# Designing a nanobody against a GyrI-like domain

The site on this GyrI-like domain-containing protein from Bacillota posed a mixed chemical problem: hydrophobic side chains lay beside charged ones across strands, loops and helical surface. A binder had to cover the greasy parts without stripping water from polar groups and leaving them unpartnered.

All structures and binding outcomes here were computed, not measured.

Target sequence: MYFETIPAENCVEILHIGAYDDEPISFQKMDLFAKETNVKRSKNYHREIYLNNENRVSKDKLKTILYYPIE

Starting nanobody (VHH): QVQLVESGGGSVQAGGSLRLSCAASGSISDDYVMAWFRQAPGKGREGVAVIIGNTRYADAVKGRFTISQDNAKNTLYLQMNSLKPEDTAMYYCAANKDGVVLRPSNFFIAMDYWGQGTQVTVSS

Predicted structure:
Amino acid sequence: MYFETIPAENCVEILHIGAYDDEPISFQKMDLFAKETNVKRSKNYHREIYLNNENRVSKDKLKTILYYPIE
Amino acid sequence: QVQLVESGGGSVQAGGSLRLSCAASGSISDDYVMAWFRQAPGKGREGVAVIIGNTRYADAVKGRFTISQDNAKNTLYLQMNSLKPEDTAMYYCAANKDGVVLRPSNFFIAMDYWGQGTQVTVSS
Repeated sequence: MYFETIPAENCVEILHIGAYDDEPISFQKMDLFAKETNVKRSKNYHREIYLNNENRVSKDKLKTILYYPIE
Repeated sequence: QVQLVESGGGSVQAGGSLRLSCAASGSISDDYVMAWFRQAPGKGREGVAVIIGNTRYADAVKGRFTISQDNAKNTLYLQMNSLKPEDTAMYYCAANKDGVVLRPSNFFIAMDYWGQGTQVTVSS
């Protein structure tokens, strides 16, 4: 768990709820948001923050923060 | 699905406090992204505070506003302290299972559910 050091750079961020294999759906929503708001993704990578653990919760209750930097 | 109703708005002098409430019909469990937005006259709608894993705030309100959620009462709160005339706006409650936000400021406003808004007016 990551609790206080959030990158200073601007990002598009989503709370992904569900299985890790469904993350592309969340990235599609992030990319649509970026297009609709005229923000440009600045890097090809993304970062993830795992808020819970698949060994402790069912896949449909997994929570992952996904974010990528923008200019 | 989810209906949101804000209350607690009103007029207050600068330096004062207000507490906004957002009552939800249906479940607002911790698998929802819950947020407060505001829109001042002549301006775009902007994010104020969000619960997405943890709490996040717009720079303009950090240290003055506190977002909280009571799942047992299906209610989202915004405690607003040290109010300034610049805080004058219509305040909206919003919820989304899949909400996307712009960090650190200017949260995305494509939330699935919105309240009707409650007016906050801060006079000097």

Numbering runs sequentially along each chain, without an antibody scheme. Each variant was made from and compared with the incumbent, the best design up to that point.

## 1. V100L+S105L

In the binder's CDR3, V100 rested against target I14, K29 and F33, while S105 had no lasting contact. The variant was predicted to bind more tightly and became the incumbent.

L100 touched target I14, M30 and F33, and binder G99 gained a backbone hydrogen bond with target L15. L105 stayed clear of the target. Leucine's longer reach probably suited the hydrophobic patch, although neither replacement was tested alone.

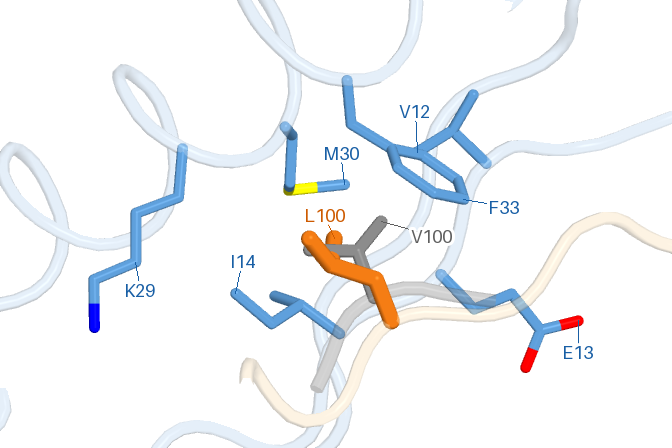
V100L beside target I14, K29, M30 and F33, with the old side chain gray, the new one orange and target residues blue. Here and below, any dashes link polar atoms that lie close in one sampled model; some don't hold up in repeat predictions, and the text doesn't count them.

## 2. R56K+A110M

Binder R56, in CDR2, formed a salt bridge with target E13, and A110, in CDR3, lay against target F33. This pair came out far behind in the prediction.

No reliable binding pose emerged. Lysine may have lacked arginine's reach, or methionine may have crowded F33.

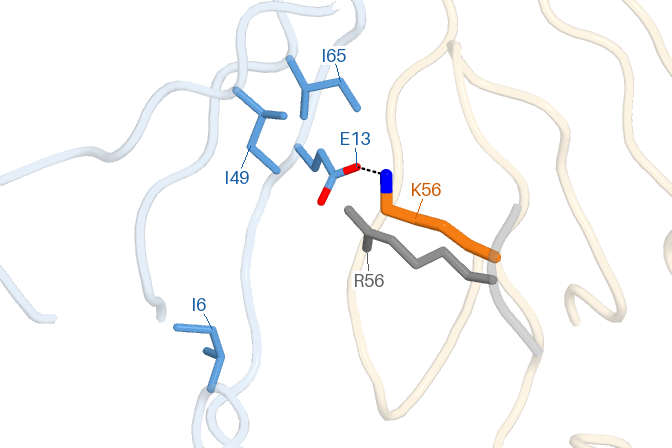
R56K near target I6, E13, I49 and I65.

## 3. L102Q

The binder's CDR3 residue L102 nestled against target V12 and F33. Glutamine here was predicted to bind worse.

Its placement was uncertain, but a polar amide would plausibly be a poor match for those nonpolar neighbours.

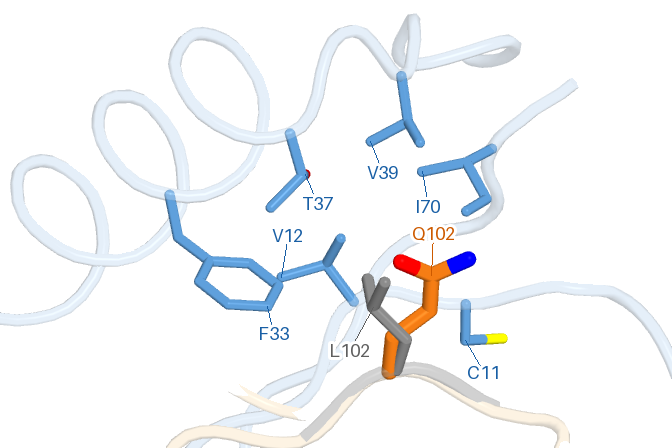
L102Q among target V12, F33, V39 and I70.

## 4. I52G+L102I

Binder I52, in CDR2, covered the target's strand residues E13, I14 and L15, while L102 met target V12 and F33. The variant was a much poorer predicted binder.

The complex could not be modelled with confidence. Glycine removed a whole hydrophobic side chain and isoleucine moved a branch toward the backbone, so either could have spoiled the fit.

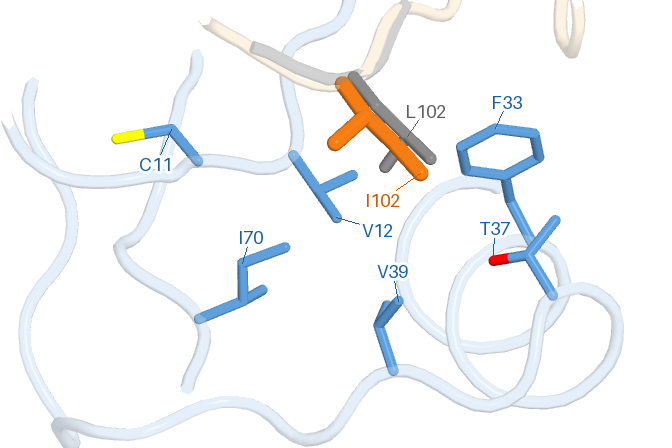
L102I among target V12, F33, V39 and I70.

## 5. G99D

Binder G99, in CDR3, hydrogen-bonded to target L15, backbone to backbone. Aspartate was predicted to be severely damaging.

No dependable pose was found. Glycine probably allowed a close approach or a backbone conformation that a charged side chain could not accommodate.

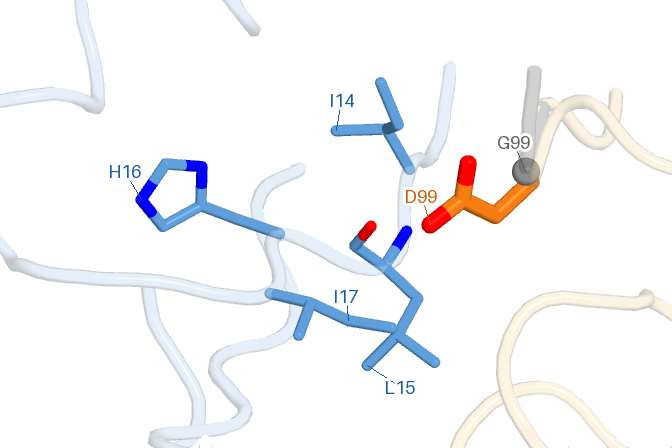
G99D beside target I14, L15, H16 and I17.

## 6. G53K+R103L

Binder G53, in CDR2, only grazed target L15 and L51. R103, in CDR3, lay along target C11 and E13, formed a salt bridge with E13 and hydrogen-bonded to the backbone of P7. Its own backbone paired with that of C11. The variant was predicted to bind far more weakly.

Its docking was unresolved. Leucine could make no side-chain hydrogen bonds, and lysine added bulk and charge near hydrophobic residues. Either might have been responsible.

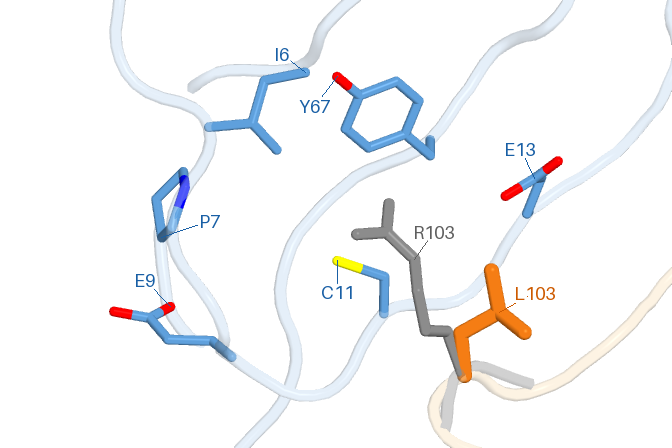
R103L near target I6, P7, C11 and E13.

## 7. G53K+R103N

Lysine again replaced binder G53, near target L15 and L51, while asparagine replaced R103, the partner of target P7, C11 and E13. The prediction put this combination far behind the incumbent.

It too lacked a trustworthy pose. Asparagine was polar but perhaps too short, though the shared G53K could have explained both outcomes.

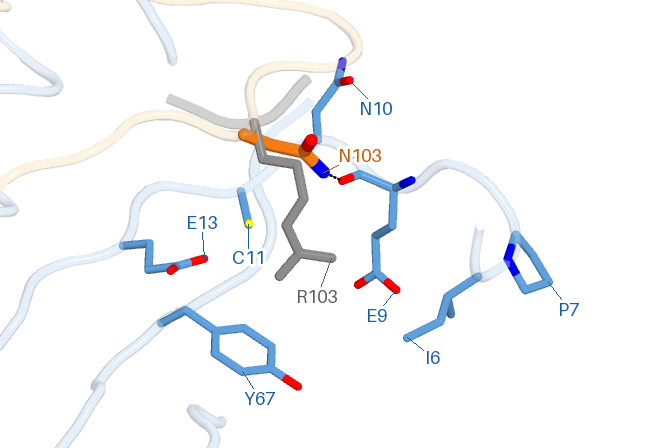
R103N near target P7, N10, C11 and E13.

## 8. R103K

This replacement changed only binder R103, keeping a positive charge at the position that had bridged to target E13. It was predicted to bind much worse.

With no convincing complex, the cause could only be inferred. Charge alone was evidently insufficient, and arginine's long reach and flat, hydrogen-bonding end may have mattered more.

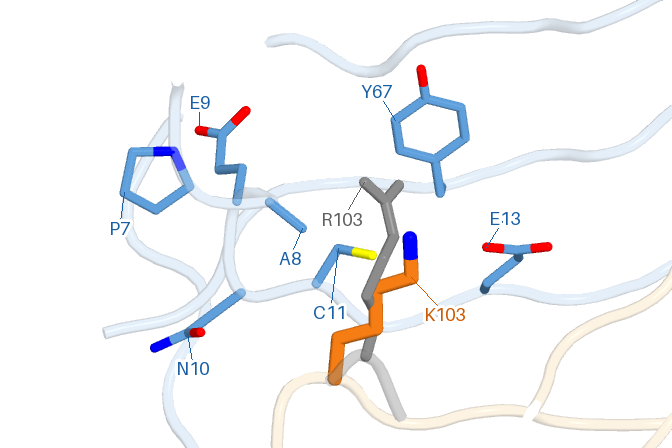
R103K near target P7, E9, C11 and E13.

## 9. L100V+R103H

Binder L100, which touched target I14, M30 and F33, reverted to valine, and histidine replaced R103 beside target P7, C11 and E13. Together they were predicted to be highly damaging.

The model settled on no clear arrangement. Valine may have given up the contact with M30, and histidine may have fallen short of E13, but the effects could not be separated.

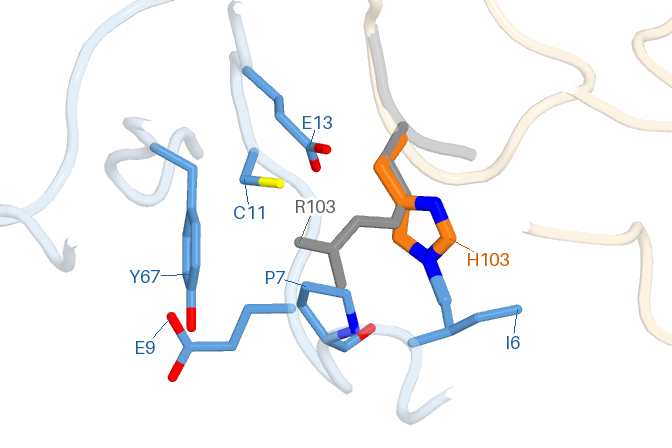
R103H near target I6, P7, C11 and E13.

## 10. D31I+R56K

Binder D31, in CDR1, brushed target I17, and R56 held its salt bridge to target E13. The result was a far poorer predicted binder.

The pose was again uncertain. R56K had now appeared in two losing variants, which cast suspicion on lysine without clearing D31I.

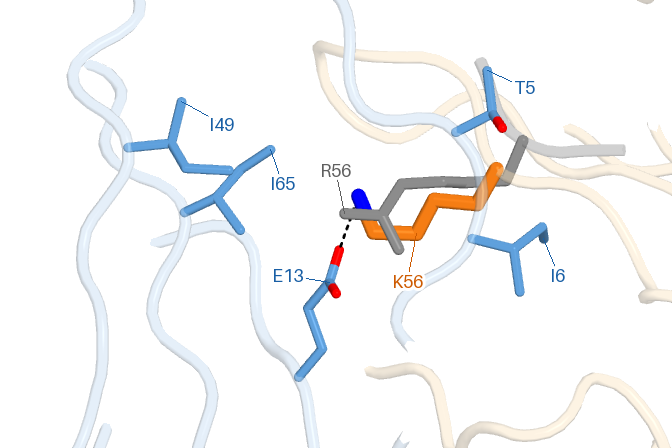
R56K near target T5, I6, E13 and I65.

## 11. I52V

Binder I52 lay across target E13, I14 and L15. With valine, one carbon smaller, the nanobody was predicted to bind much more weakly.

No firm pose remained. Since the side chain was still hydrophobic and branched, isoleucine's extra length was probably needed to cover the strand.

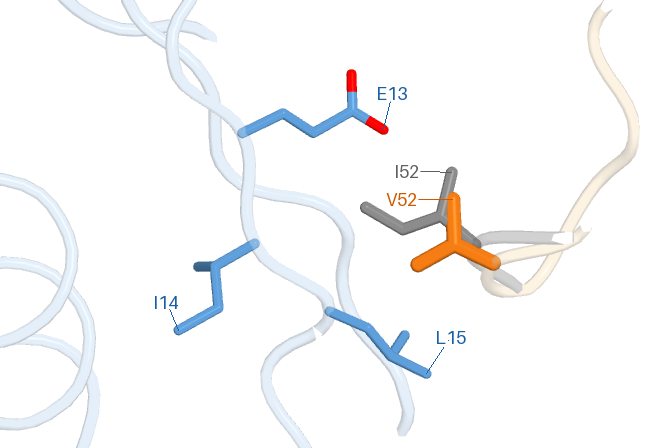
I52V against target E13, I14 and L15.

## 12. G53L

Binder G53 made only glancing contact with target L15 and L51. Leucine at this position came out far behind in the prediction.

The variant could not be placed reliably. Together with the G53K variants, this suggested little room for a large side chain, or a loop shape that depended on glycine.

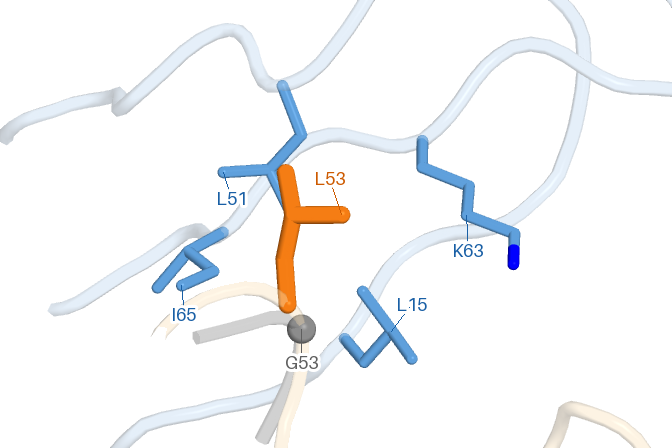
G53L near target L15, L51, K63 and I65, with the variant laid onto the earlier design's pose.

## 13. V101K

The backbone of binder V101, in CDR3, was hydrogen-bonded to that of target E13. The lysine variant was predicted to bind far worse.

It yielded no credible complex. Valine branches at its beta carbon, next to the backbone, which favors an extended strand. Flexible lysine may have supported that pairing less well.

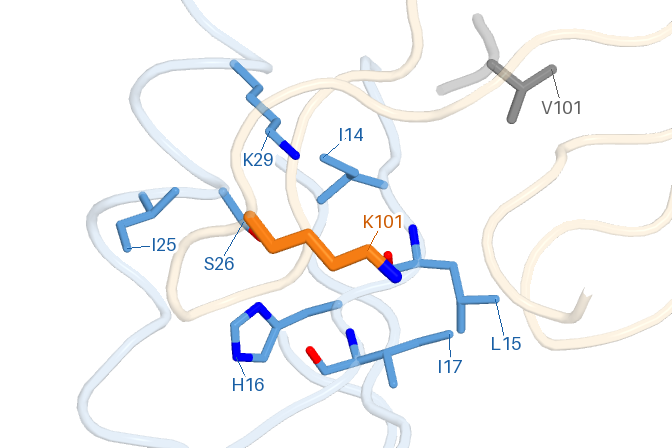
V101K near target I14, L15, I17 and K29, with the variant laid onto the earlier design's pose.

## 14. A58T+R103Y

Binder A58, in CDR2, had no persistent target contact, whereas R103 engaged target P7, C11 and E13. This variant was a better predicted binder and took over as incumbent.

T58 touched target I6. Y103 lay against target I6, P7, C11 and E13, kept the backbone bond to C11 and hydrogen-bonded to E13 in place of the salt bridge. Binder R56 also reached target P7, and binder Y57 paired its backbone with target E4 and I6.

Tyrosine plausibly supplied length, a flat face and a hydrogen-bond donor, much as arginine had, while the interface spread onto the target's N-terminal segment. The credit belonged to the pair.

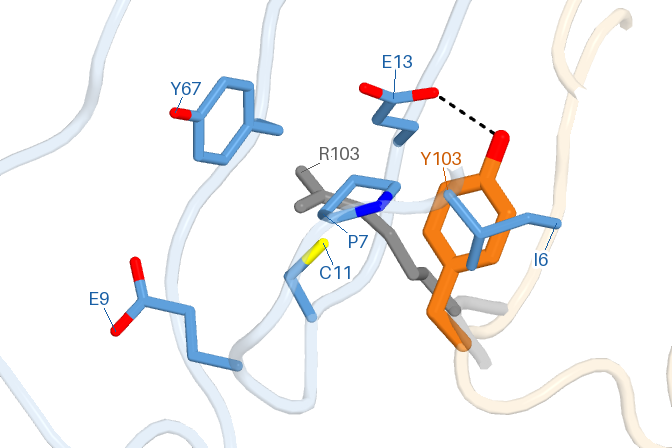
R103Y near target I6, P7, C11 and E13.

## 15. V101I

Binder V101 now both touched target E13 and shared a backbone hydrogen bond with it. Isoleucine was predicted to be advantageous and was carried forward.

I101 retained only the backbone bond, so the contacts did not explain the gain. It may have steadied CDR3 by adding bulk while preserving beta branching.

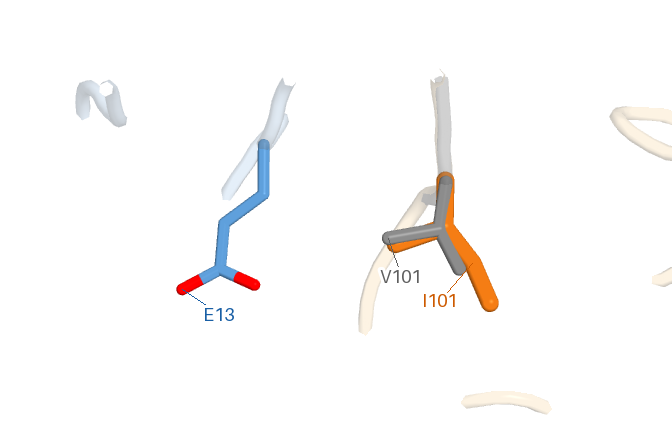
V101I beside target E13.

## 16. I101M

Binder I101 met the target through its backbone bond to E13. With methionine, the design was predicted to bind far more weakly.

That bond survived, but binder Y103 lost its hydrogen bond to target E13. Like lysine, methionine is unbranched, which supported the inference that beta branching here helped position the loop.

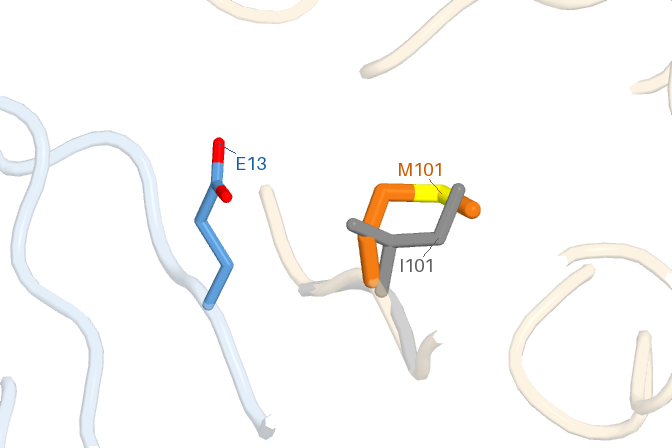
I101M beside target E13.

## 17. I109T

Binder I109, in CDR3, made only marginal contact with target T37. Threonine came out ahead in the prediction and was kept.

T109 had no sustained target contact, so no new interaction accounted for the result. A smaller, more polar residue may simply have suited the interface rim.

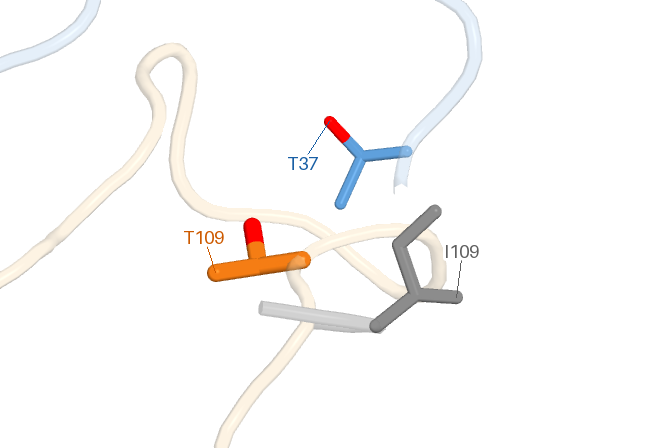
I109T near target T37.

## The best design and what this target wants

The overall best design carried A58T+V100L+V101I+R103Y+S105L+I109T. It was predicted to bind far better than the starting nanobody, with a confidently modelled interface.

Final sequence: QVQLVESGGGSVQAGGSLRLSCAASGSISDDYVMAWFRQAPGKGREGVAVIIGNTRYTDAVKGRFTISQDNAKNTLYLQMNSLKPEDTAMYYCAANKDGLILYPLNFFTAMDYWGQGTQVTVSS

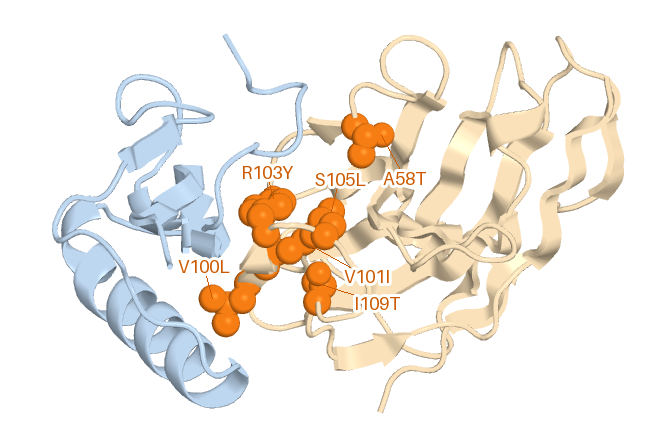
The final complex, with the target pale blue, the binder pale orange and side chains that differ from the start as orange spheres.

The predictions favored backbone pairing supported by closely fitted side chains. Binder G99, I101 and Y103 paired with target L15, E13 and C11, respectively, while binder Y57 paired with target E4 and I6. Position 99 did best as glycine, and 101 as a beta-branched hydrophobic residue. Position 103 suited a long, flat side chain able to hydrogen-bond to E13, with tyrosine, introduced alongside T58, showing that charge was optional.

For hydrophobic coverage, the models favored binder L100 against target I14, M30 and F33, L102 against target F33, V39 and I70, and a full-length I52 over target E13 to L15. Binder A110 also touched F33, and L105 ended up against target I6. Salt bridges joined binder R56 to target E13 and binder D30 to target K63, although D30 was never varied. At the rim, position 109 favored threonine over isoleucine.

The predictions argued against bulk at binder position 53, shortening at 52, aspartate at 99, flexible unbranched residues at 101, glutamine at 102 and lysine at 103. Lysine at 56 was also suspect, though never tested alone. Even conservative replacements could be costly in these models, so shape deserved as much attention as charge or hydrophobicity.